How does a binder grip a surface where acidic side chains lie among leucines, tyrosines and a proline? Burying the nonpolar groups can help, but any carboxylate covered along with them needs a polar partner to replace water. This is the problem posed by a site on a putative DUF4284 family protein from Corynebacterium, and the binder is a nanobody of 114 residues.

Target sequence: MSAHTEPVSIWVGDFASEAELEGYLAIDYSEIHDDDDFLASAFTQDFEIEYYDEDCREAYRAEIGGLSWQELVEPLSYAEYFADQIPDTIDEKTCVIAVYNLAFDGHITHKNGVVFVGCYEYHR

Starting nanobody: QVQLVESGGGLVQVGGSLRLSCVVSGSVSSINAMGWYRQAPGKRREMVADINKFGFERYAGSVKGRFTISRDNAKKTSYLQMNNVKPEDTGVYYCRLLSFGSYWGQGTQVTVSS

A model of the two together, with the target as the first chain:
Amino acid sequence: MSAHTEPVSIWVGDFASEAELEGYLAIDYSEIHDDDDFLASAFTQDFEIEYYDEDCREAYRAEIGGLSWQELVEPLSYAEYFADQIPDTIDEKTCVIAVYNLAFDGHITHKNGVVFVGCYEYHR
Amino acid sequence: QVQLVESGGGLVQVGGSLRLSCVVSGSVSSINAMGWYRQAPGKRREMVADINKFGFERYAGSVKGRFTISRDNAKKTSYLQMNNVKPEDTGVYYCRLLSFGSYWGQGTQVTVSS
Repeated sequence: MSAHTEPVSIWVGDFASEAELEGYLAIDYSEIHDDDDFLASAFTQDFEIEYYDEDCREAYRAEIGGLSWQELVEPLSYAEYFADQIPDTIDEKTCVIAVYNLAFDGHITHKNGVVFVGCYEYHR
Repeated sequence: QVQLVESGGGLVQVGGSLRLSCVVSGSVSSINAMGWYRQAPGKRREMVADINKFGFERYAGSVKGRFTISRDNAKKTSYLQMNNVKPEDTGVYYCRLLSFGSYWGQGTQVTVSS
């Protein structure tokens, strides 16, 4: 086991506003009733994610389009660990969703214009 | 509407200290990171320091060991403590907030003189 590496799973997408991105990610914790349910947000329903720690999520909508991968992810925590691992096909997206300490398996890679980019490693 | 207000800039002698503050006003649903960038005339804006939601601090190599970032979540404020300043620290310092958007302050001038 490499010492103290942790996963970060990253999605990209487009939303018309910050409020739409926030609404996509908003979790309604009153809806969680059994172990088989996915978290109650549009995001976690789209990608069938049972749990993640909301405090370990970073997401934002860039003010302008046309950013390179490196420019888009630069503001994210620990970006030095994954910014140089340029994805093959992520042009034109303006939003990024990063979930730290989640190793998403990629069983769904595209939903509603949101694209799973990959799972990367970082060190705390 | 979210606004960032920097304060604490000004003139400081080489080897001296200065503390910058950045206060977030307005409604923000989450704060992912707060940071400080700087821009000298004729140069690109560069990251100086930031502090993420986990409390981990990141520093540019040129300021490591001299500058310290901190945040006060209750006051929605970040601080940049600048110690042992050098002439190359001269520039306009900008506060940045990362939430569901990326927000910048108007900047505060720091000038290091002998």

All structures and outcomes here are computed, so a change in binding is a prediction and never a measurement. Residues are numbered sequentially along each chain, without an antibody numbering scheme. Every mutation is in the nanobody, and each trial is built on and compared with the running best, initially the starting design.

Q: What does p.Ser102Leu do in CDR3?

A: It makes a better predicted binder and is carried forward. Serine only grazes target Arg61, whereas leucine lies against target Tyr60 and Pro75. Covering these nonpolar rings probably outweighs the loss of a hydrogen bond from binder Asn32 to the target backbone at Ala59.

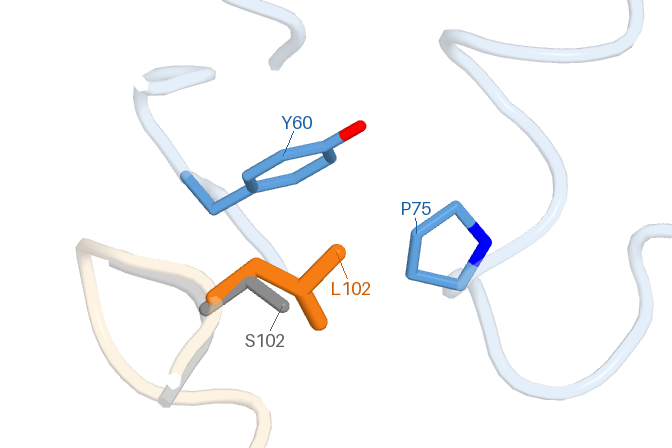
The p.Ser102Leu mutation beside target Tyr60 and Pro75, with the old side chain gray, the new one orange and target residues blue. Dashes in these pictures mark polar contacts in a single prediction; the text counts only contacts that most of the models share.

Q: How does p.Phe56Tyr + p.Arg96Pro, spanning CDR2 and CDR3, fare?

A: The variant is a poorer predicted binder. Tyr56 stays against target Tyr78 and adds a hydrogen bond to target Glu80, but Pro96 gives up arginine's salt bridge with target Glu74 and its contact with Pro75. That loss is the likelier cause, though the mutations are not separated.

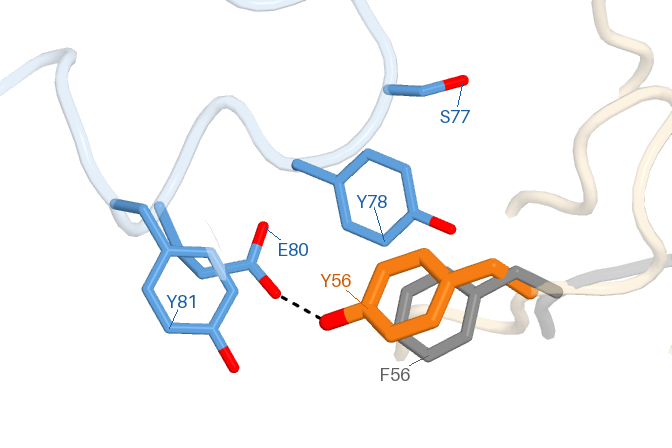
The p.Phe56Tyr mutation near target Tyr78 and Glu80.

Q: What follows from p.Phe54Pro in CDR2?

A: A better predicted binder, and the new running best. Phenylalanine rests on target Cys56, while proline rests on target Asp55. Binder Lys53 gains a salt bridge with Asp55, and binder Phe56 and Arg58 meet target Arg124 and Tyr78, respectively. Binder Asn32 and Asn52 lose contacts with target Glu58 and Ser77. The compact, rigid proline may hold the loop in a more useful shape.

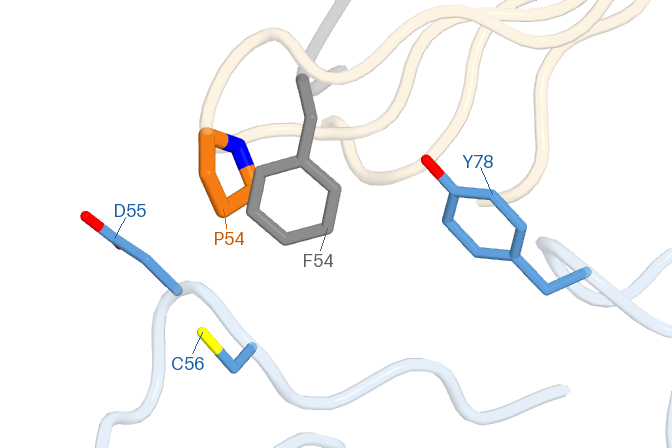
The p.Phe54Pro mutation beside target Asp55, Cys56 and Tyr78.

Q: What about p.Ala33Asp + p.Asn52Thr, in CDR1 and CDR2?

A: This pair is a poorer predicted binder. Where alanine makes only faint contact, Asp33 forms a hydrogen bond to target Ser77 but also presses against target Glu58, so charge repulsion is a plausible cost. Thr52, like asparagine, hardly engages the target, and binder Leu102 loses touch with target Tyr60.

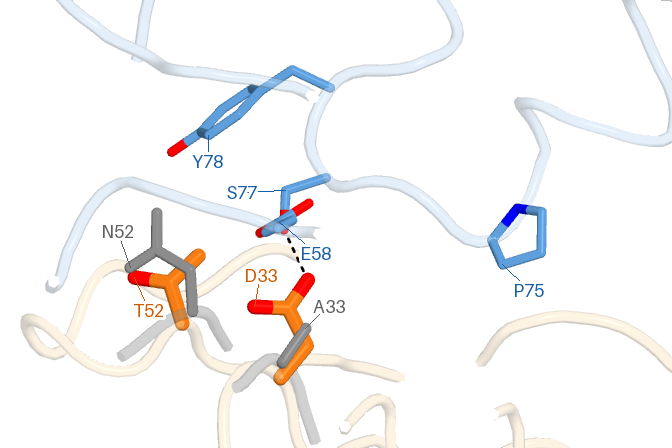
The p.Ala33Asp + p.Asn52Thr mutations near target Glu58 and Ser77.

Q: Where does p.Glu57Asp + p.Phe100Leu, in CDR2 and CDR3, lead?

A: To a much poorer predicted binder. Either acid at binder position 57 merely brushes target Tyr78. Phe100, however, nestles among target Leu21, Glu22, Leu25, Arg57 and Ala59, and its backbone forms hydrogen bonds with that of Ala59 and Arg61. Leucine loses Leu25, Arg57 and the Ala59 hydrogen bond. An underfilled pocket is the likely problem, even though binder Arg96 regains a salt bridge with target Glu74.

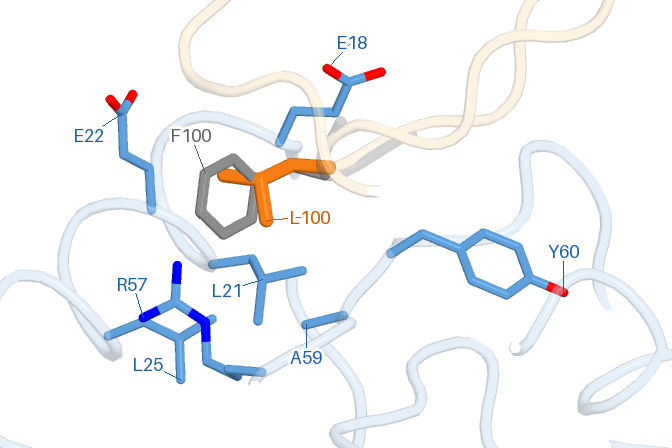
The p.Phe100Leu mutation among target Leu21, Glu22, Leu25, Arg57 and Ala59.

Q: What is the effect of p.Ser29Lys in CDR1?

A: It is neither a better nor a poorer predicted binder, so the running best stands. Serine's hydrogen bond to target Glu22 gives way to simple contact. Despite the opposite charges, no salt bridge appears.

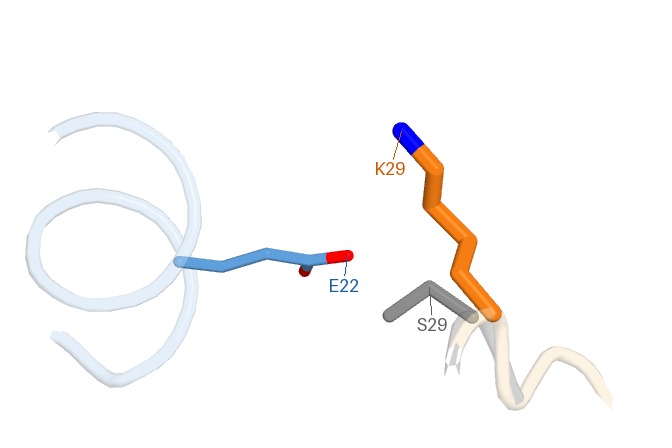
The p.Ser29Lys mutation next to target Glu22.

Q: How does p.Leu102Ile compare in CDR3?

A: It is a comparable predicted binder and is not kept. Isoleucine covers target Tyr60 and Pro75 as leucine does, suggesting that either nonpolar shape serves. Binder Leu98 loses contact with those same residues, while binder Arg58 settles against target Glu80.

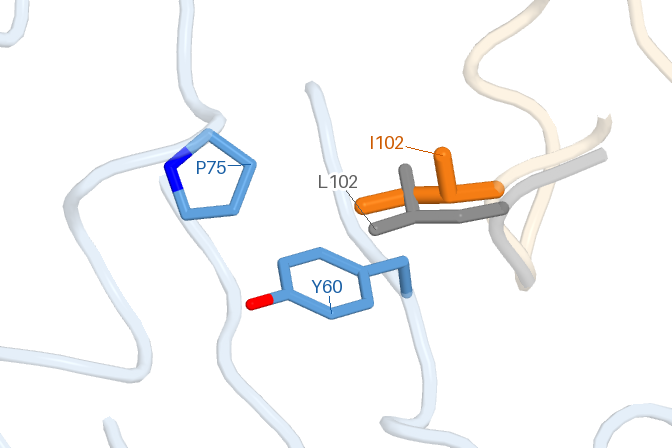
The p.Leu102Ile mutation beside target Tyr60 and Pro75.

Q: What happens with p.Tyr103Arg in CDR3?

A: Predicted binding is about the same, and tyrosine stays. A salt bridge replaces the hydrogen bond to target Glu18. The charged pair may gain little once the cost of shedding water is paid.

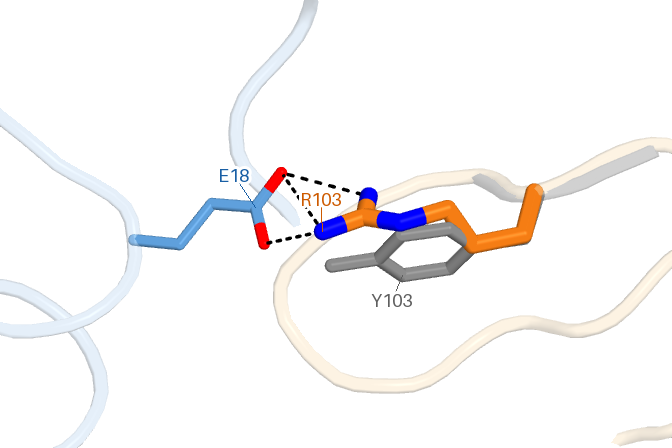
The p.Tyr103Arg mutation next to target Glu18.

Q: And p.Asn32Ser in CDR1?

A: The result is an equivalent predicted binder, which is not adopted. Both side chains only skim target Arg57 and Glu58, so little seems at stake. Elsewhere, binder Arg58 gains contact with target Glu80, and binder Leu98 parts from target Pro75.

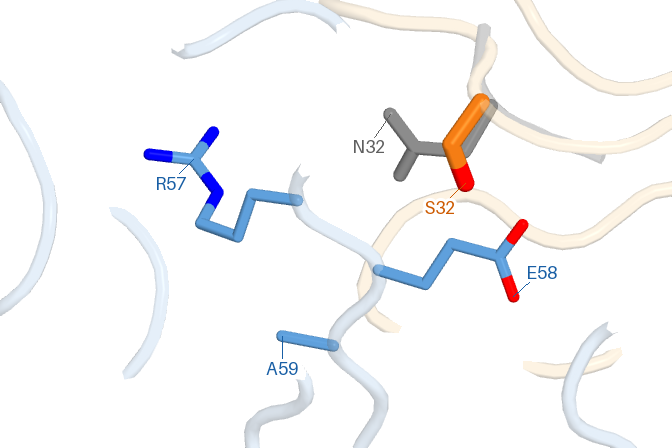
The p.Asn32Ser mutation near target Arg57, Glu58 and Ala59.

Q: What comes of p.Phe56Val + p.Phe100Ile, in CDR2 and CDR3?

A: A poorer predicted binder. Val56 loses the ring's contact with target Arg124, and binder Arg58 leaves target Tyr78. Ile100 reaches target Glu18 but loses Leu25, Arg57 and Ala59, including the Ala59 backbone hydrogen bond. The binder's Arg96 salt bridge with target Glu74 returns. Either smaller side chain could be responsible, though position 100 again looks underfilled.

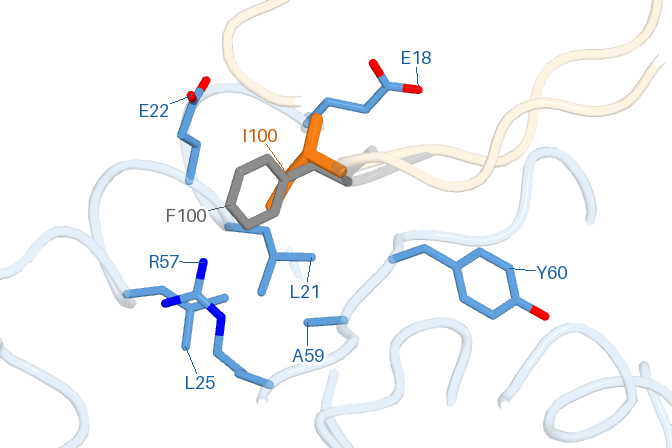
The p.Phe100Ile mutation among target Glu18, Leu21, Glu22, Leu25, Arg57 and Ala59.

Q: How does CDR3 respond to p.Leu98Tyr + p.Tyr103Arg?

A: The design is a far poorer predicted binder, with no reliable placement on the target. In the running best, Leu98 fits among target Glu58, Tyr60, Pro75 and Leu76. Since Arg103 alone makes little difference, suspicion falls on Tyr98, whose ring may be too large for that space.

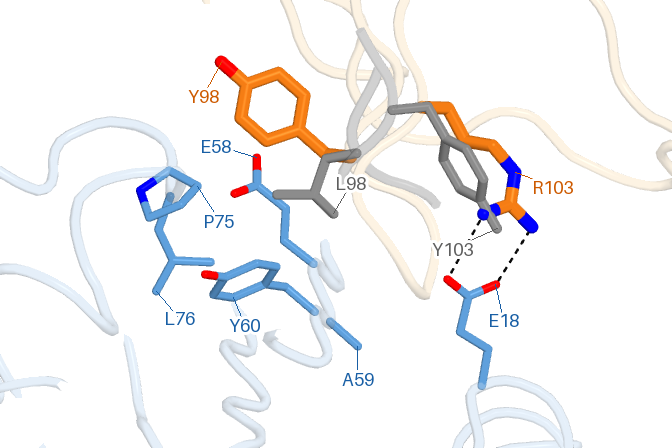
The p.Leu98Tyr + p.Tyr103Arg mutations with target Glu18, Glu58, Tyr60, Pro75 and Leu76.

Q: What does p.Lys53Tyr bring to CDR2?

A: It gives a poorer predicted binder. Tyrosine still touches target Asp55 but cannot form lysine's salt bridge. That charge pairing appears to matter more than the contact binder Asn32 gains with target Glu58.

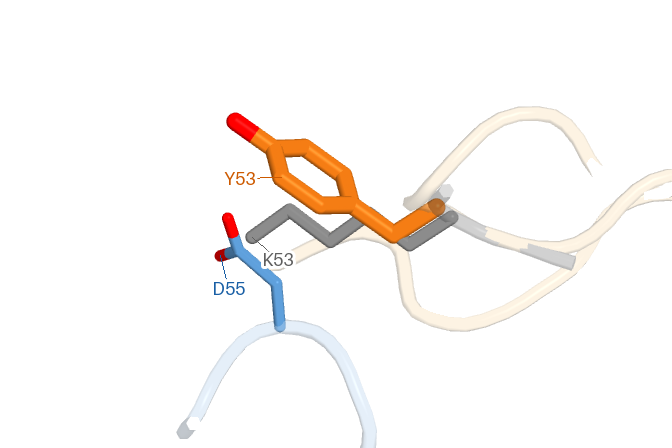
The p.Lys53Tyr mutation next to target Asp55.

Q: How does p.Ser30Asp + p.Arg58Tyr, in CDR1 and CDR2, turn out?

A: It is a better predicted binder, and both mutations are carried forward. Binder Arg58 touches target Tyr78 and forms a salt bridge with target Glu80. Tyrosine spreads across target Tyr78, Glu80 and Tyr81, keeping a polar link to Glu80 through a hydrogen bond. Binder Asp50 also gains a hydrogen bond to target Ser77. Asp30 only grazes target Arg57, where serine has no steady partner. The broader aromatic contact is an attractive explanation, but neither mutation is tested alone.

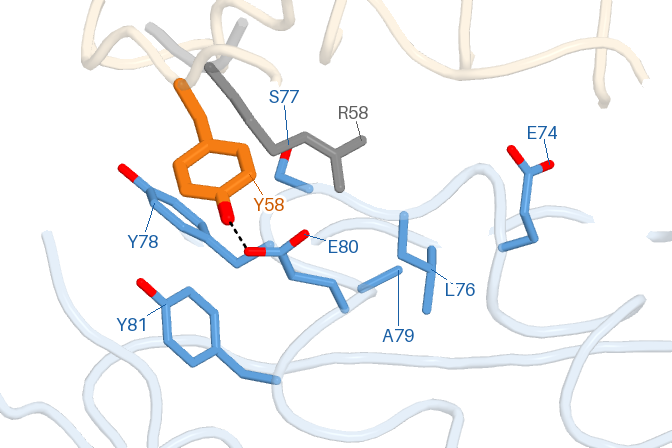
The p.Arg58Tyr mutation beside target Tyr78, Glu80 and Tyr81.

Q: What results from p.Ser29Arg + p.Tyr58Glu, in CDR1 and CDR2?

A: A much poorer predicted binder, whose position on the target is uncertain. The pair removes serine's hydrogen bond to target Glu22 and the ring lying against target Tyr78 and Tyr81. The new glutamate could also repel target Glu80, though no dependable contacts are available to confirm this.

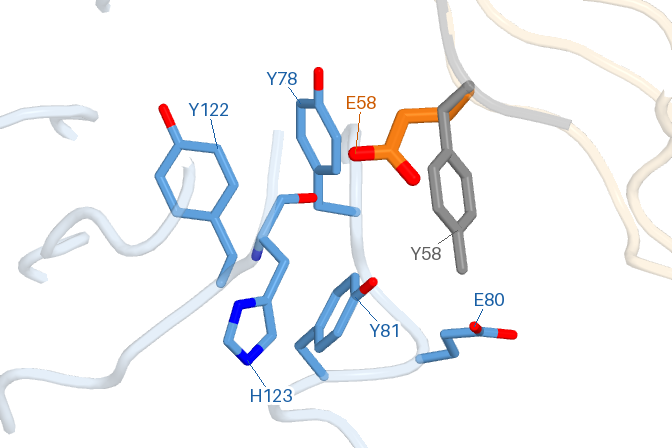
The p.Tyr58Glu mutation, overlaid on the earlier design's pose, near target Tyr78, Glu80 and Tyr81.

Q: How about p.Asn32Tyr + p.Tyr58Asn, in the same two loops?

A: This variant is a poorer predicted binder. Asn32 bonds to the target backbone at Arg57; tyrosine also forms a hydrogen bond with Arg57 and leans on it and target Glu58. Binder Asn58 keeps target Tyr78 and the Glu80 hydrogen bond but loses Tyr81, suggesting that a polar link cannot replace the ring. Binder Glu57 gains a backbone hydrogen bond to target Tyr78, while binder Leu98 loses target Pro75, so the cause remains open.

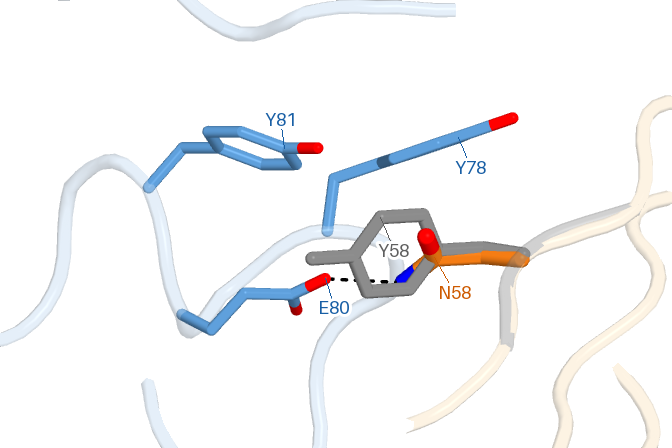
The p.Tyr58Asn mutation beside target Tyr78, Glu80 and Tyr81.

Q: What does p.Pro54His do in CDR2?

A: It yields a far poorer predicted binder. Histidine retains contact with target Asp55 and adds a hydrogen bond to its backbone, but binder Asp50 and Asn32 lose their hydrogen bonds to target Ser77 and Arg57. With phenylalanine also trailing proline here, loop shape may count for more than direct contacts.

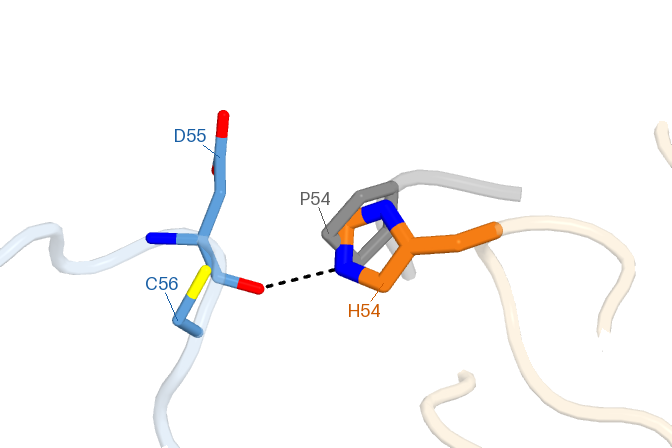
The p.Pro54His mutation beside target Asp55 and Cys56.

Q: What is the outcome of p.Ser29Lys + p.Arg96Val, in CDR1 and CDR3?

A: The pair is a much poorer predicted binder and cannot be placed with confidence. Lys29 is tolerated in an earlier design, which points toward Val96. Arginine now donates a hydrogen bond to the target backbone at Pro75, something valine's side chain cannot do.

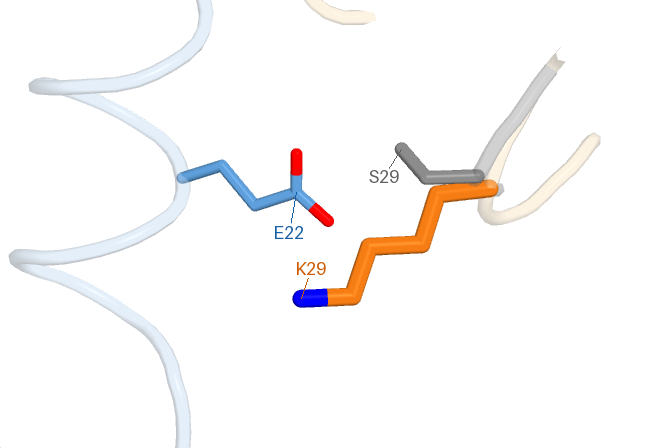
The p.Ser29Lys mutation, overlaid on the earlier design's pose, next to target Glu22.

Q: How does p.Arg96Asp + p.Leu98Thr fare in CDR3?

A: It is a far poorer predicted binder, again without a trustworthy binding arrangement. Aspartate replaces a hydrogen bond donor with a negative charge near an acidic surface. Threonine offers less nonpolar bulk than leucine to target Tyr60, Pro75 and Leu76. Either change could be damaging.

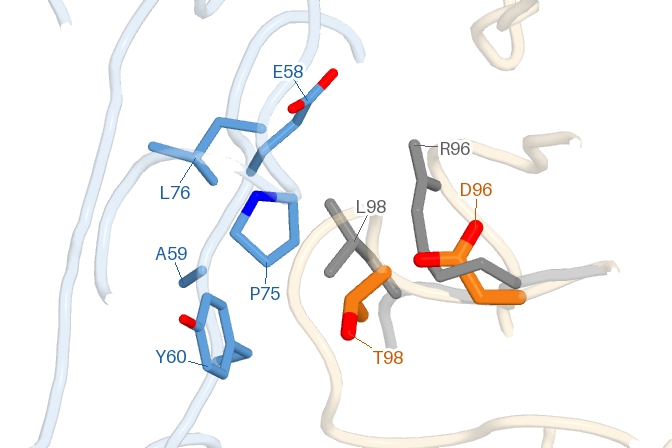
The p.Arg96Asp + p.Leu98Thr mutations, overlaid on the earlier design's pose, near target Tyr60, Pro75 and Leu76.

Q: What follows from p.Asp50Leu + p.Leu98Tyr, in CDR2 and CDR3?

A: A much poorer predicted binder. Leu50 trades the hydrogen bond with target Ser77 for contact with target Glu74 and Pro75. Tyr98 keeps target Tyr60 and Pro75 but loses Glu58 and Leu76. The nanobody sits differently, gaining some contacts while binder Ser29, Asn32 and Lys53 lose their links to target Glu22, Arg57 and Asp55. Crowding by Tyr98 may contribute, as may the lost Ser77 bond.

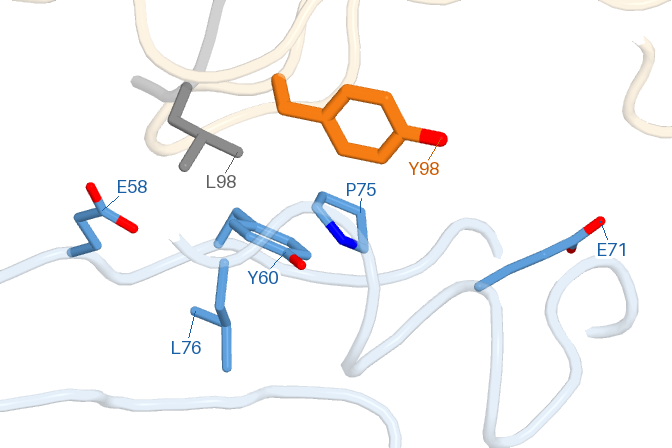
The p.Leu98Tyr mutation among target Glu58, Tyr60, Pro75 and Leu76.

The best design overall carries p.Ser30Asp + p.Phe54Pro + p.Arg58Tyr + p.Ser102Leu. It is a far better predicted binder than the starting nanobody, and its interface is modelled with confidence.

Final nanobody: QVQLVESGGGLVQVGGSLRLSCVVSGSVSDINAMGWYRQAPGKRREMVADINKPGFEYYAGSVKGRFTISRDNAKKTSYLQMNNVKPEDTGVYYCRLLSFGLYWGQGTQVTVSS

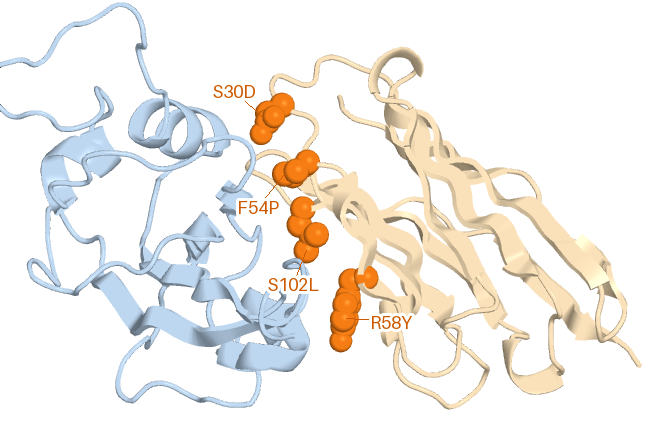
The whole final complex, with the target pale blue, the binder pale orange and side chains that differ from the start as orange spheres.

For this target, the predictions favor well-fitted nonpolar side chains in CDR3: Phe100 against target Leu21 and Leu25, Leu98 among target Tyr60, Pro75 and Leu76, and leucine or isoleucine at 102 over target Tyr60 and Pro75. In CDR2 they favor proline at 54, a positive Lys53 facing target Asp55, and Tyr58 across target Tyr78, Glu80 and Tyr81. Binder Arg96 and Asp50 appear worth keeping as polar partners for the target's Pro75 backbone and Ser77. The evidence for binder positions 50, 58, 96, 98 and 100 comes only from paired mutations and is less certain.

Binder positions 29, 32 and 103 tolerate some change, but added positive charge at 29 or 103 brings no predicted gain. The predictions argue against shrinking Phe100, putting tyrosine or threonine at 98, replacing Pro54 with an aromatic ring, removing the charge at 53 or 96, and placing an acid beside target Glu58 or Glu80.